# Fitting an antibody to the strands of a DNA helicase

A cysteine, followed directly by two arginines, lies on one strand of the site studied here. The target is ATP-dependent DNA helicase II from Actinomycetota, possibly just one domain of it, and the binder is an antibody Fv made of a heavy and a light chain. Every structure and effect described below is a computed prediction, and none comes from a binding experiment.

Target sequence: MKPRASGQRRVIPGSPFNVPDPGPGESYDIDDQVVHDRHGLGRVIEKTGDHEVVVNFGSTCRRIPLPSTKLTKL

Starting design: VH: QVQLVQSGAEVKKPGSSVKVSCKASGYTFTDSGMHWVRQAPGQGLEWMGWIYPGNDLTQYNEKFKGRVTITADKSTSTAYMELSSLRSEDTAVYYCARRLNYRYYWGQGTTVTVSS VL: DIQMTQSPSSLSASVGDRVTITCKASQNIEDWFAWYQQKPGKAPKSLISSANRLQSGVPSRFSGSGSGTDFTLTISSLQPEDFATYFCQQDYDLRLTFGQGTKVEIK

Predicted structure:
Amino acid sequence: MKPRASGQRRVIPGSPFNVPDPGPGESYDIDDQVVHDRHGLGRVIEKTGDHEVVVNFGSTCRRIPLPSTKLTKL
Amino acid sequence: QVQLVQSGAEVKKPGSSVKVSCKASGYTFTDSGMHWVRQAPGQGLEWMGWIYPGNDLTQYNEKFKGRVTITADKSTSTAYMELSSLRSEDTAVYYCARRLNYRYYWGQGTTVTVSS
Amino acid sequence: DIQMTQSPSSLSASVGDRVTITCKASQNIEDWFAWYQQKPGKAPKSLISSANRLQSGVPSRFSGSGSGTDFTLTISSLQPEDFATYFCQQDYDLRLTFGQGTKVEIK
């Protein structure tokens, strides 16, 4: 399935499916502090194109695919 | 197309240093980090370190602590790995590798031979 | 470090044989796992990424399976050009680690 380019979902009055399309995932920059649901507090140390980041959590440096529902920018 | 082209083979004496280059093309040099990995004859692959060329942040395998320096030159899209105080066990093929498009791209390798 | 233990260390097989190589990680690495083929004097060639994603240009006789700690590379019908050494790799952590390799020899 291709990513949504721009535009709105079809709106059906009264339908629970009238939720706006989620925008692009969170944008991250080098040195951003982040919290991962599993790994805790970390800092972004690499951006790999626009589809992955590497985050240093102290004991491990994880590659995280984007967008991620488990990663929160502080 | 992504290409990583490394410098040519080197023969070195113990105690000297070697600096291997890795020129990247086909993508924006700062779009990912660059890994350095070596392979001794008949042995497996061993991670040496990594650099993010966007801000020159590095991490090193502590096995090589104090002997490895990884740098990048954005103006030439070239990464470098310098290994000092060479020993015979440093004889290996040295590779650069980078992750893009959900996979790793590898340089062709640089053979470094350390012998008296 | 995440240790990758590969087996067997070598094997001999005939053209047309089914070959299976296994790799075990010392911890759960999800699907952050790849298989490589390496021929003498050449850089590693990516065969499979994300445990089971066949790379472009790689013949369909190669397949990968597994997740977590146990991973398998299968060559369904060995061909003469498959004589090579095969390595597993984890990239769960930035510090990459690799299996020691499996040398596949054609009888």

Residues are numbered sequentially along each chain, not by an antibody numbering scheme. Binder residues are marked heavy or light. Each trial makes one edit to the best design so far, called the reference, and is judged against it.

In the starting model, the heavy chain covers target I30 and the stretch from I45 to E52. The light chain lies mainly along target T60 to P65, which includes the cysteine, C61, and the arginines R62 and R63.

## The light loops and the rim of heavy CDR-H2

Trial 1 is light D93E, in CDR-L3, where the aspartate hydrogen bonds to target T60 and to the backbone of C61. The edit is predicted to be helpful, and it is carried forward in the new reference. Glutamate keeps the bond to T60 and gives up the one to C61. Nearby, light Y92 gains a backbone hydrogen bond with target R63, and light W32 comes against target E52 as heavy Y102 leaves it. The extra methylene may let the acid reach T60 while the loop settles more comfortably along the strand.

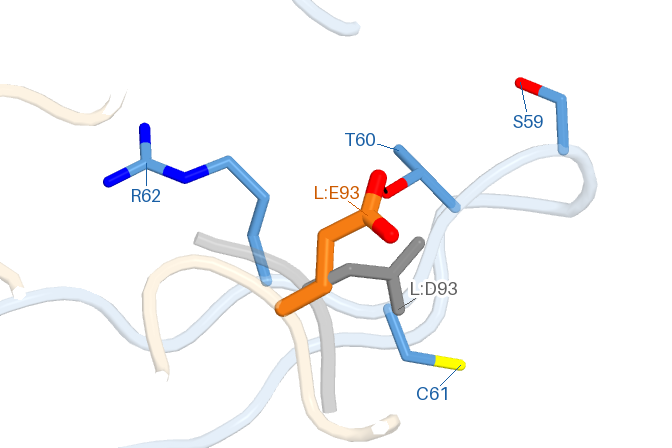
Light D93E is shown near target T60, C61 and R62, with the old side chain in gray, the new one in orange and the target's residues in blue. Dashes in these pictures mark polar contacts in a single prediction; the discussion ignores those that don't recur across predictions.

Trial 2, heavy N55L, replaces a CDR-H2 asparagine that only grazes target I30. The predicted effect is very harmful. Leucine lies against target I30, D31 and I45, but the binder moves on the target, and heavy G33 and W50 lose their hydrogen bonds to target E46. Heavy Y52 bonds to E46 instead and leaves I30. The added hydrophobic contact apparently costs more, by disturbing the arrangement around E46, than it returns.

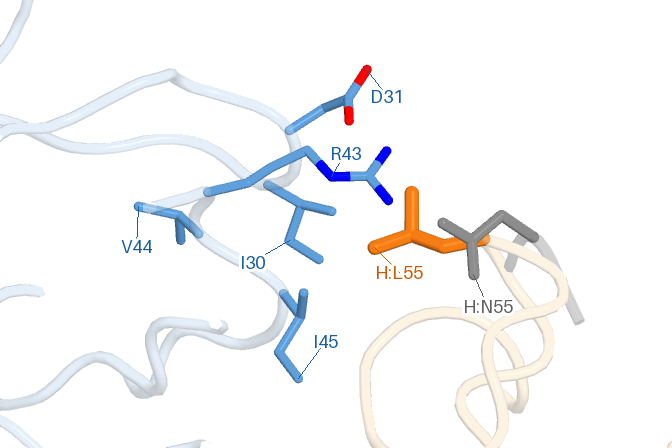
Heavy N55L is shown near target I30, D31 and I45, with the old binder laid onto the new pose.

Trial 3 makes light Y92P. This CDR-L3 tyrosine rests against target R62, hydrogen bonds to it, and pairs its backbone with that of R63. Proline is predicted to be harmful. The backbone bond with R63 survives, but the contacts with R62 vanish, the binder is displaced, and heavy G33 and W50 again let go of target E46. Proline offers the arginine neither a broad face nor a polar group, and its ring may also restrict the loop.

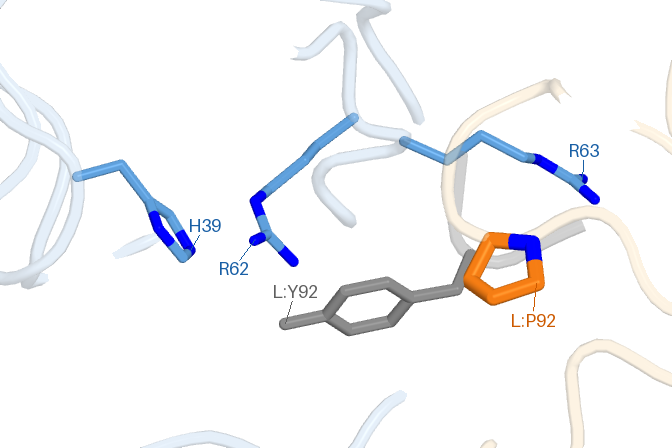
Light Y92P is shown with target H39, R62 and R63.

In trial 4, light E30Q removes the charge from a CDR-L1 glutamate. Its salt bridge, made with target R38 in the starting model, is with R62 in the reference. The change is predicted to be very harmful. Glutamine finds no lasting partner, and light E93 loses its bond to target T60. New contacts appear, including hydrogen bonds from heavy Y104 and the light D91 backbone to target R63, without making up the loss. Since the two side chains are nearly the same size, the negative charge is probably what suits this arginine-rich surface.

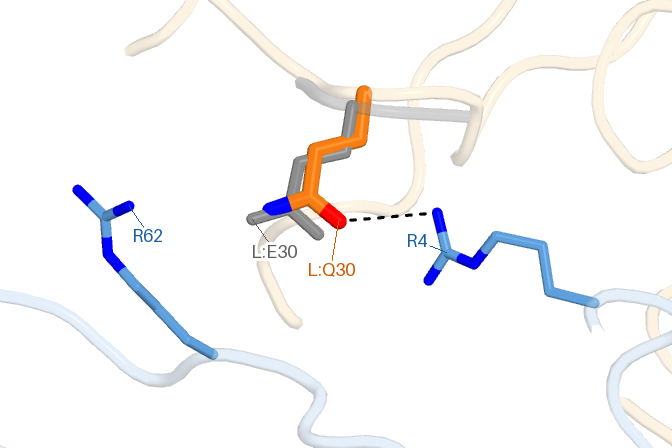
Light E30Q is shown with target R4 and R62.

## The heavy chain over target I30 and I45 to E52

Trial 5 adds a methyl group with heavy G33A, at a CDR-H1 glycine whose backbone hydrogen bonds to target E46. This small edit is predicted to be very harmful. Alanine only brushes E46, and heavy W50 loses both its bond to E46 and its contact with target I45. A new salt bridge between light D91 and target R63 does not compensate. The likely explanation is that E46 approaches the backbone too closely to leave room for a side chain.

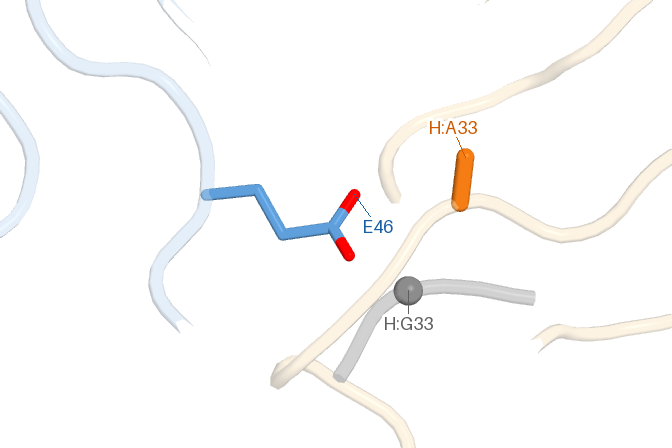
Heavy G33A is shown beside target E46.

Trial 6 returns to the asparagine at the edge of target I30 with heavy N55W. Tryptophan is predicted to be very harmful. It spreads over target I30, D31, R43 and I45 and hydrogen bonds to the I45 backbone, but the binder is repositioned, and heavy G33 and W50 lose their bonds to target E46. Leucine had the same consequence, which suggests that a larger, hydrophobic residue here draws the heavy chain out of register. An edit can gain contacts of its own while spoiling those of its neighbors.

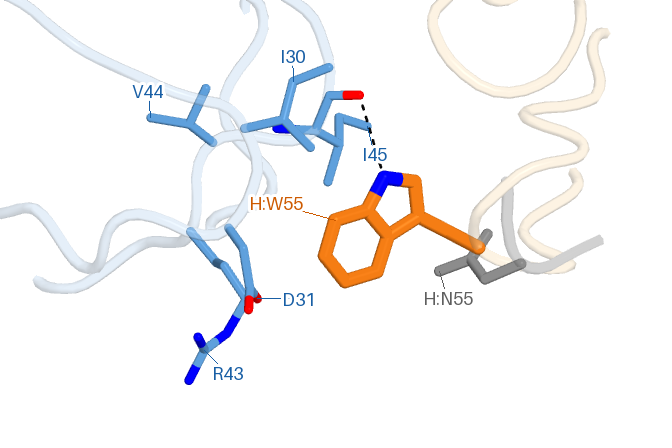
Heavy N55W is shown near target I30, D31, R43 and I45, with the old binder laid onto the new pose.

Trial 7 is heavy Y102M, in CDR-H3. In the reference, the tyrosine lies against target H51 and hydrogen bonds to K2. Prediction marks the edit as harmful. Methionine keeps neither interaction and makes only glancing contact with target E52. A flexible chain probably cannot replace the flat ring beside the histidine, and it has no hydroxyl for the lysine.

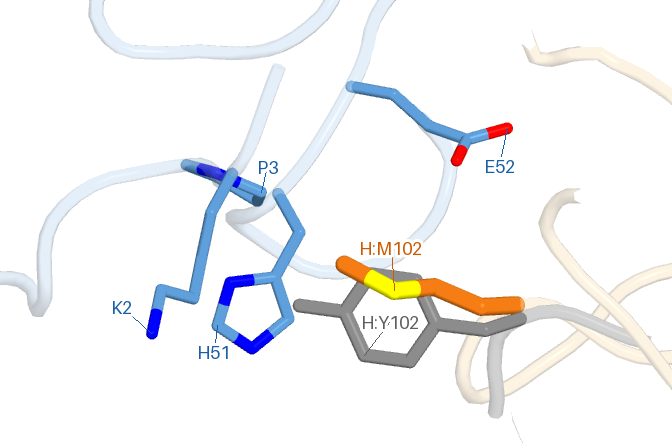
Heavy Y102M is shown with target K2, P3, H51 and E52.

Trial 8, heavy Y52I, alters a CDR-H2 tyrosine that touches target I30 and E46. The swap is predicted to be very harmful. Isoleucine still meets E46 but no longer reaches I30. Heavy W50 loses its bond to E46, and light Y92 its backbone bond with target R63. A short, branched side chain seems unable to span the two target residues as the tyrosine does.

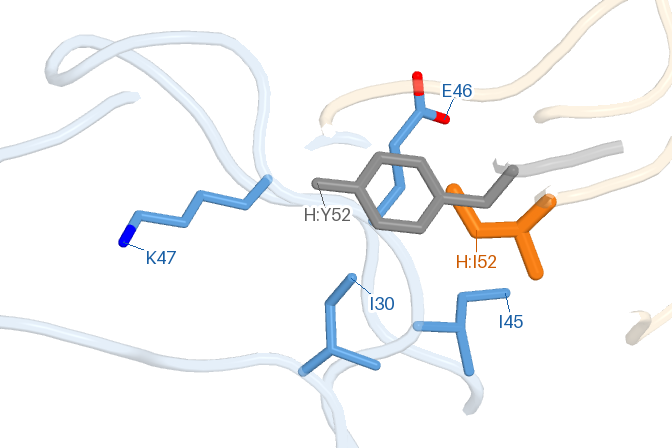
Heavy Y52I is shown with target I30, I45, E46 and K47.

Trial 9 makes heavy D31S, in CDR-H1, where the aspartate forms a hydrogen bond with target G49 from backbone to backbone. For serine, the prediction is very harmful. The G49 bond disappears, leaving only a faint contact with target K47. Serine has the same backbone groups, so the effect is presumably indirect. Aspartate may shape the loop or contribute through its charge, but the contacts do not settle which.

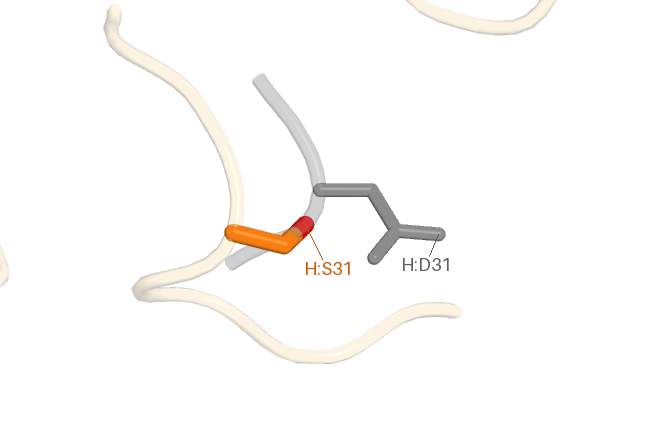
Heavy D31S is shown alone, as no target residue is close enough to be drawn.

Trial 10 is heavy R99Y. This CDR-H3 arginine forms a salt bridge with target E52 and lies against both E52 and R63, despite sharing a positive charge with the latter. The edit is predicted to be very harmful. No reliable placement of the binder emerges, so there are no new contacts to interpret. The salt bridge may be worth much more than relief from the nearby like charge.

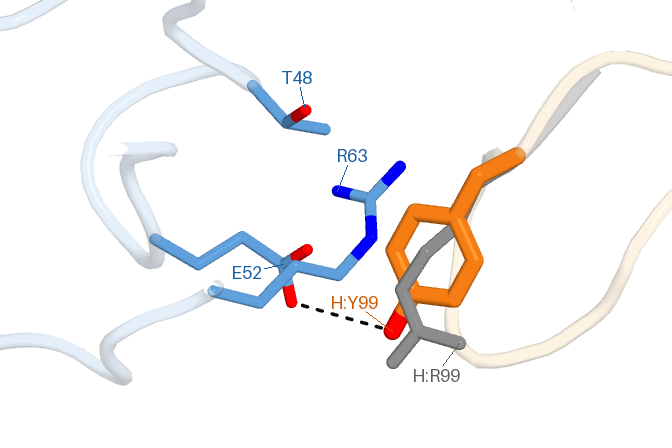
Heavy R99Y is shown with target T48, E52 and R63.

Trial 11, heavy Y52F, removes only the hydroxyl from the tyrosine that spans target I30 and E46. It is predicted to be harmful, though less so than isoleucine. Phenylalanine touches the same residues, so the contacts do not explain the decline. Taken together, the two edits suggest that the ring supplies the reach and that the hydroxyl adds something subtler.

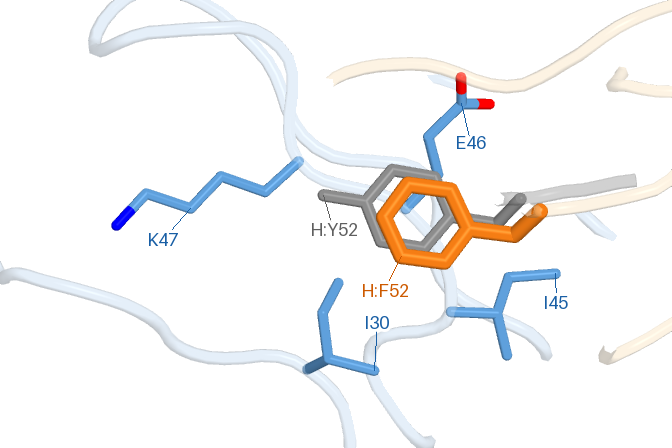
Heavy Y52F is shown with target I30, I45, E46 and K47.

## The target's N-terminus and the area around E52 and R63

Trial 12 makes light R53F, at a CDR-L2 arginine that merely skims target M1, K2 and P3. The edit is predicted to be harmless, with no clear gain, and the reference stays as it is. Phenylalanine settles against P3. An aromatic ring is a reasonable partner for proline, but a contact on this outlying segment appears to count for little.

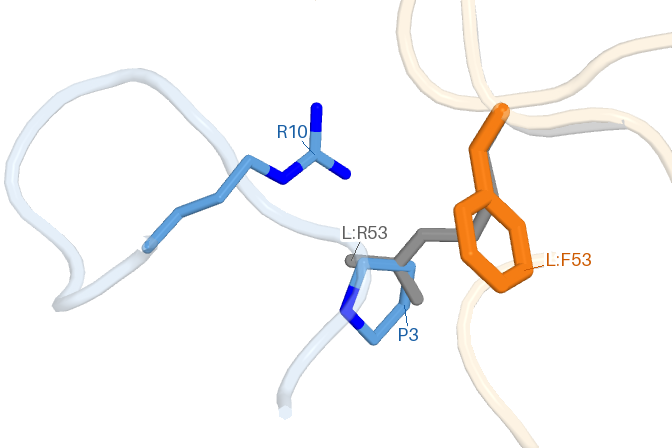
Light R53F is shown near target P3 and R10, with the old binder laid onto the new pose.

Trial 13, heavy R99W, again replaces the arginine that pairs with target E52 and sits against R63. Tryptophan is predicted to be very harmful. As with tyrosine, the complex cannot be modelled with confidence. Both aromatic residues remove the positive charge and put a rigid ring in place of a flexible chain, so either charge or shape could be responsible.

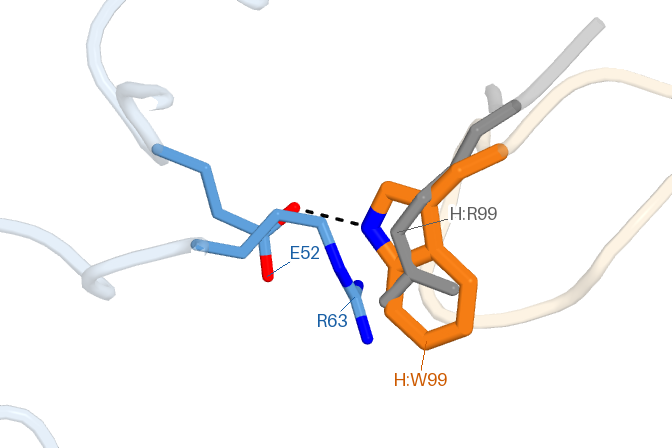
Heavy R99W is shown with target E52 and R63.

Trial 14 is light W32Q, in CDR-L1, where the tryptophan covers target E52, R63 and P65. The edit is predicted to be helpful, and it joins light D93E in the new reference. Glutamine gives up E52 but stays against P65, and it hydrogen bonds to target R62 and the backbone of R63. Its amide can both donate and accept hydrogen bonds, which probably suits this polar stretch better than a bulky ring does.

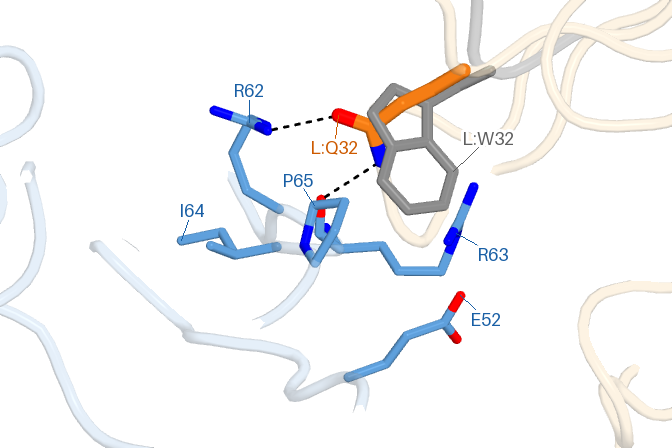
Light W32Q is shown with target E52, R62, R63 and P65.

## Light CDR-L3 and heavy CDR-H1 along the strands

Trial 15 makes light Y92E. The tyrosine now leans on target R62, hydrogen bonds to it through both side chain and backbone, and pairs with the R63 backbone. Glutamate is predicted to be harmless but no improvement, so it is not kept. It forms a salt bridge with R62 and preserves the backbone pairing, while heavy Q59 gains contact with target C61. However, light Q32 loses its bond to R62, and light E93 its bond to T60. The gains and losses seem roughly to cancel.

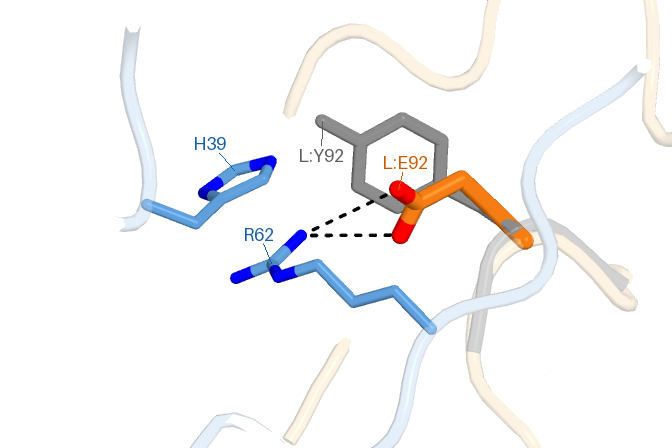
Light Y92E is shown with target H39 and R62.

In trial 16, light L94T changes a leucine that sits against target V54 and C61 and pairs with the C61 backbone. The predicted result is harmful. Threonine retains these contacts and heavy Q59 also reaches C61, but heavy W50 loses its bond to target E46. The smaller, more polar side chain may fill this hydrophobic spot less well, although the link to W50 is uncertain.

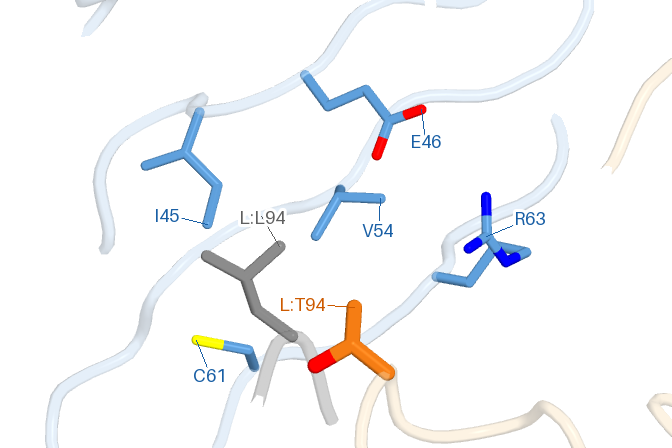
Light L94T is shown with target I45, E46, V54, C61 and R63.

Trial 17, heavy S32G, removes a CDR-H1 side chain that touches target T48. The edit is predicted to be harmless, and without a clear advantage it is not carried forward. Glycine trades the T48 contact for a backbone hydrogen bond with target K47, and heavy D31 gains a bond to the G49 backbone. Main-chain bonding apparently makes up for the missing serine.

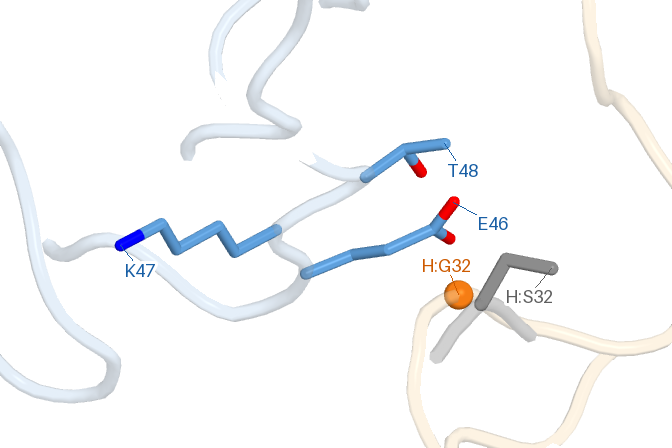
Heavy S32G is shown with target E46, K47 and T48.

Trial 18 is light Y92L, at the tyrosine that both covers and hydrogen bonds to target R62. Leucine is predicted to be harmful. It still lies against R62 and pairs with the R63 backbone, but makes no hydrogen bond to R62. Light Q32 and E93 lose their bonds to R62 and T60, despite new contacts that include a bond from light Q27 to R62. Glutamate suffered those same neighboring losses yet held level, whereas leucine and proline both fall behind tyrosine. This position therefore seems to need a polar partner for the arginine.

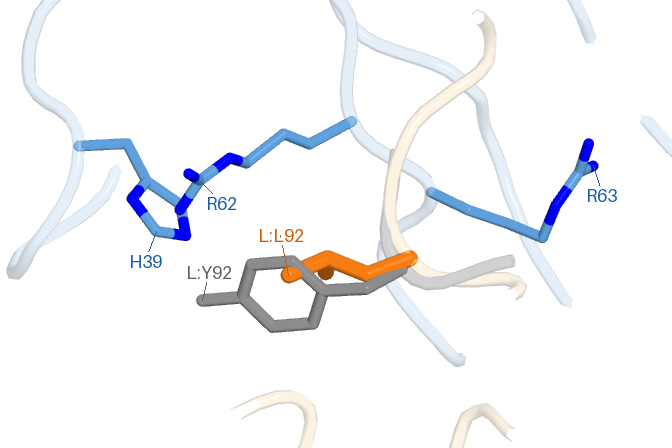
Light Y92L is shown with target H39, R62 and R63.

## The overall design

The best design carries light D93E and light W32Q, with the heavy chain unchanged. It is predicted to be far better than the start, and its interface is modelled with confidence.

Final design: VH: QVQLVQSGAEVKKPGSSVKVSCKASGYTFTDSGMHWVRQAPGQGLEWMGWIYPGNDLTQYNEKFKGRVTITADKSTSTAYMELSSLRSEDTAVYYCARRLNYRYYWGQGTTVTVSS VL: DIQMTQSPSSLSASVGDRVTITCKASQNIEDQFAWYQQKPGKAPKSLISSANRLQSGVPSRFSGSGSGTDFTLTISSLQPEDFATYFCQQDYELRLTFGQGTKVEIK

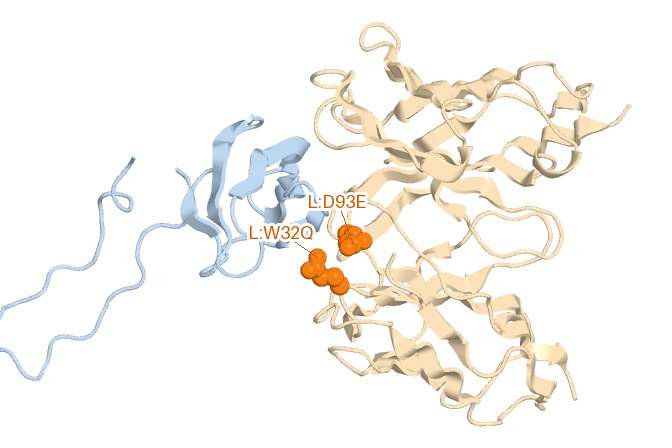
The whole final complex is shown with the target in pale blue, the binder in pale orange and the side chains that differ from the start as orange spheres.

## What this target wants from a binder

Along target T60 to P65, the predictions favor polar side chains supported by backbone pairing. Glutamine suits light 32, glutamate suits light 93, and light 92 does best with tyrosine or glutamate facing R62. Light 30 favors its negative charge, although it has no steady contact in the final model. Beside target V54 and C61, light 94 prefers leucine to threonine.

On the heavy side, the predictions favor preserving the hydrogen bonds from heavy G33 and W50 to target E46, with W50 and L57 covering target I45. They also favor tyrosine at heavy 52 over target I30, arginine at heavy 99 for target E52, tyrosine at heavy 102 against target H51, and aspartate over serine at heavy 31. Heavy 32 tolerates glycine and light 53 tolerates phenylalanine, neither with a clear benefit.

The changes to avoid are added bulk at heavy 33, large hydrophobic residues at heavy 55, aromatic rings at heavy 99 and nonpolar residues at light 92. Across this site, the predictions favor well-placed hydrogen bonds and charge pairs over extra contact that displaces them.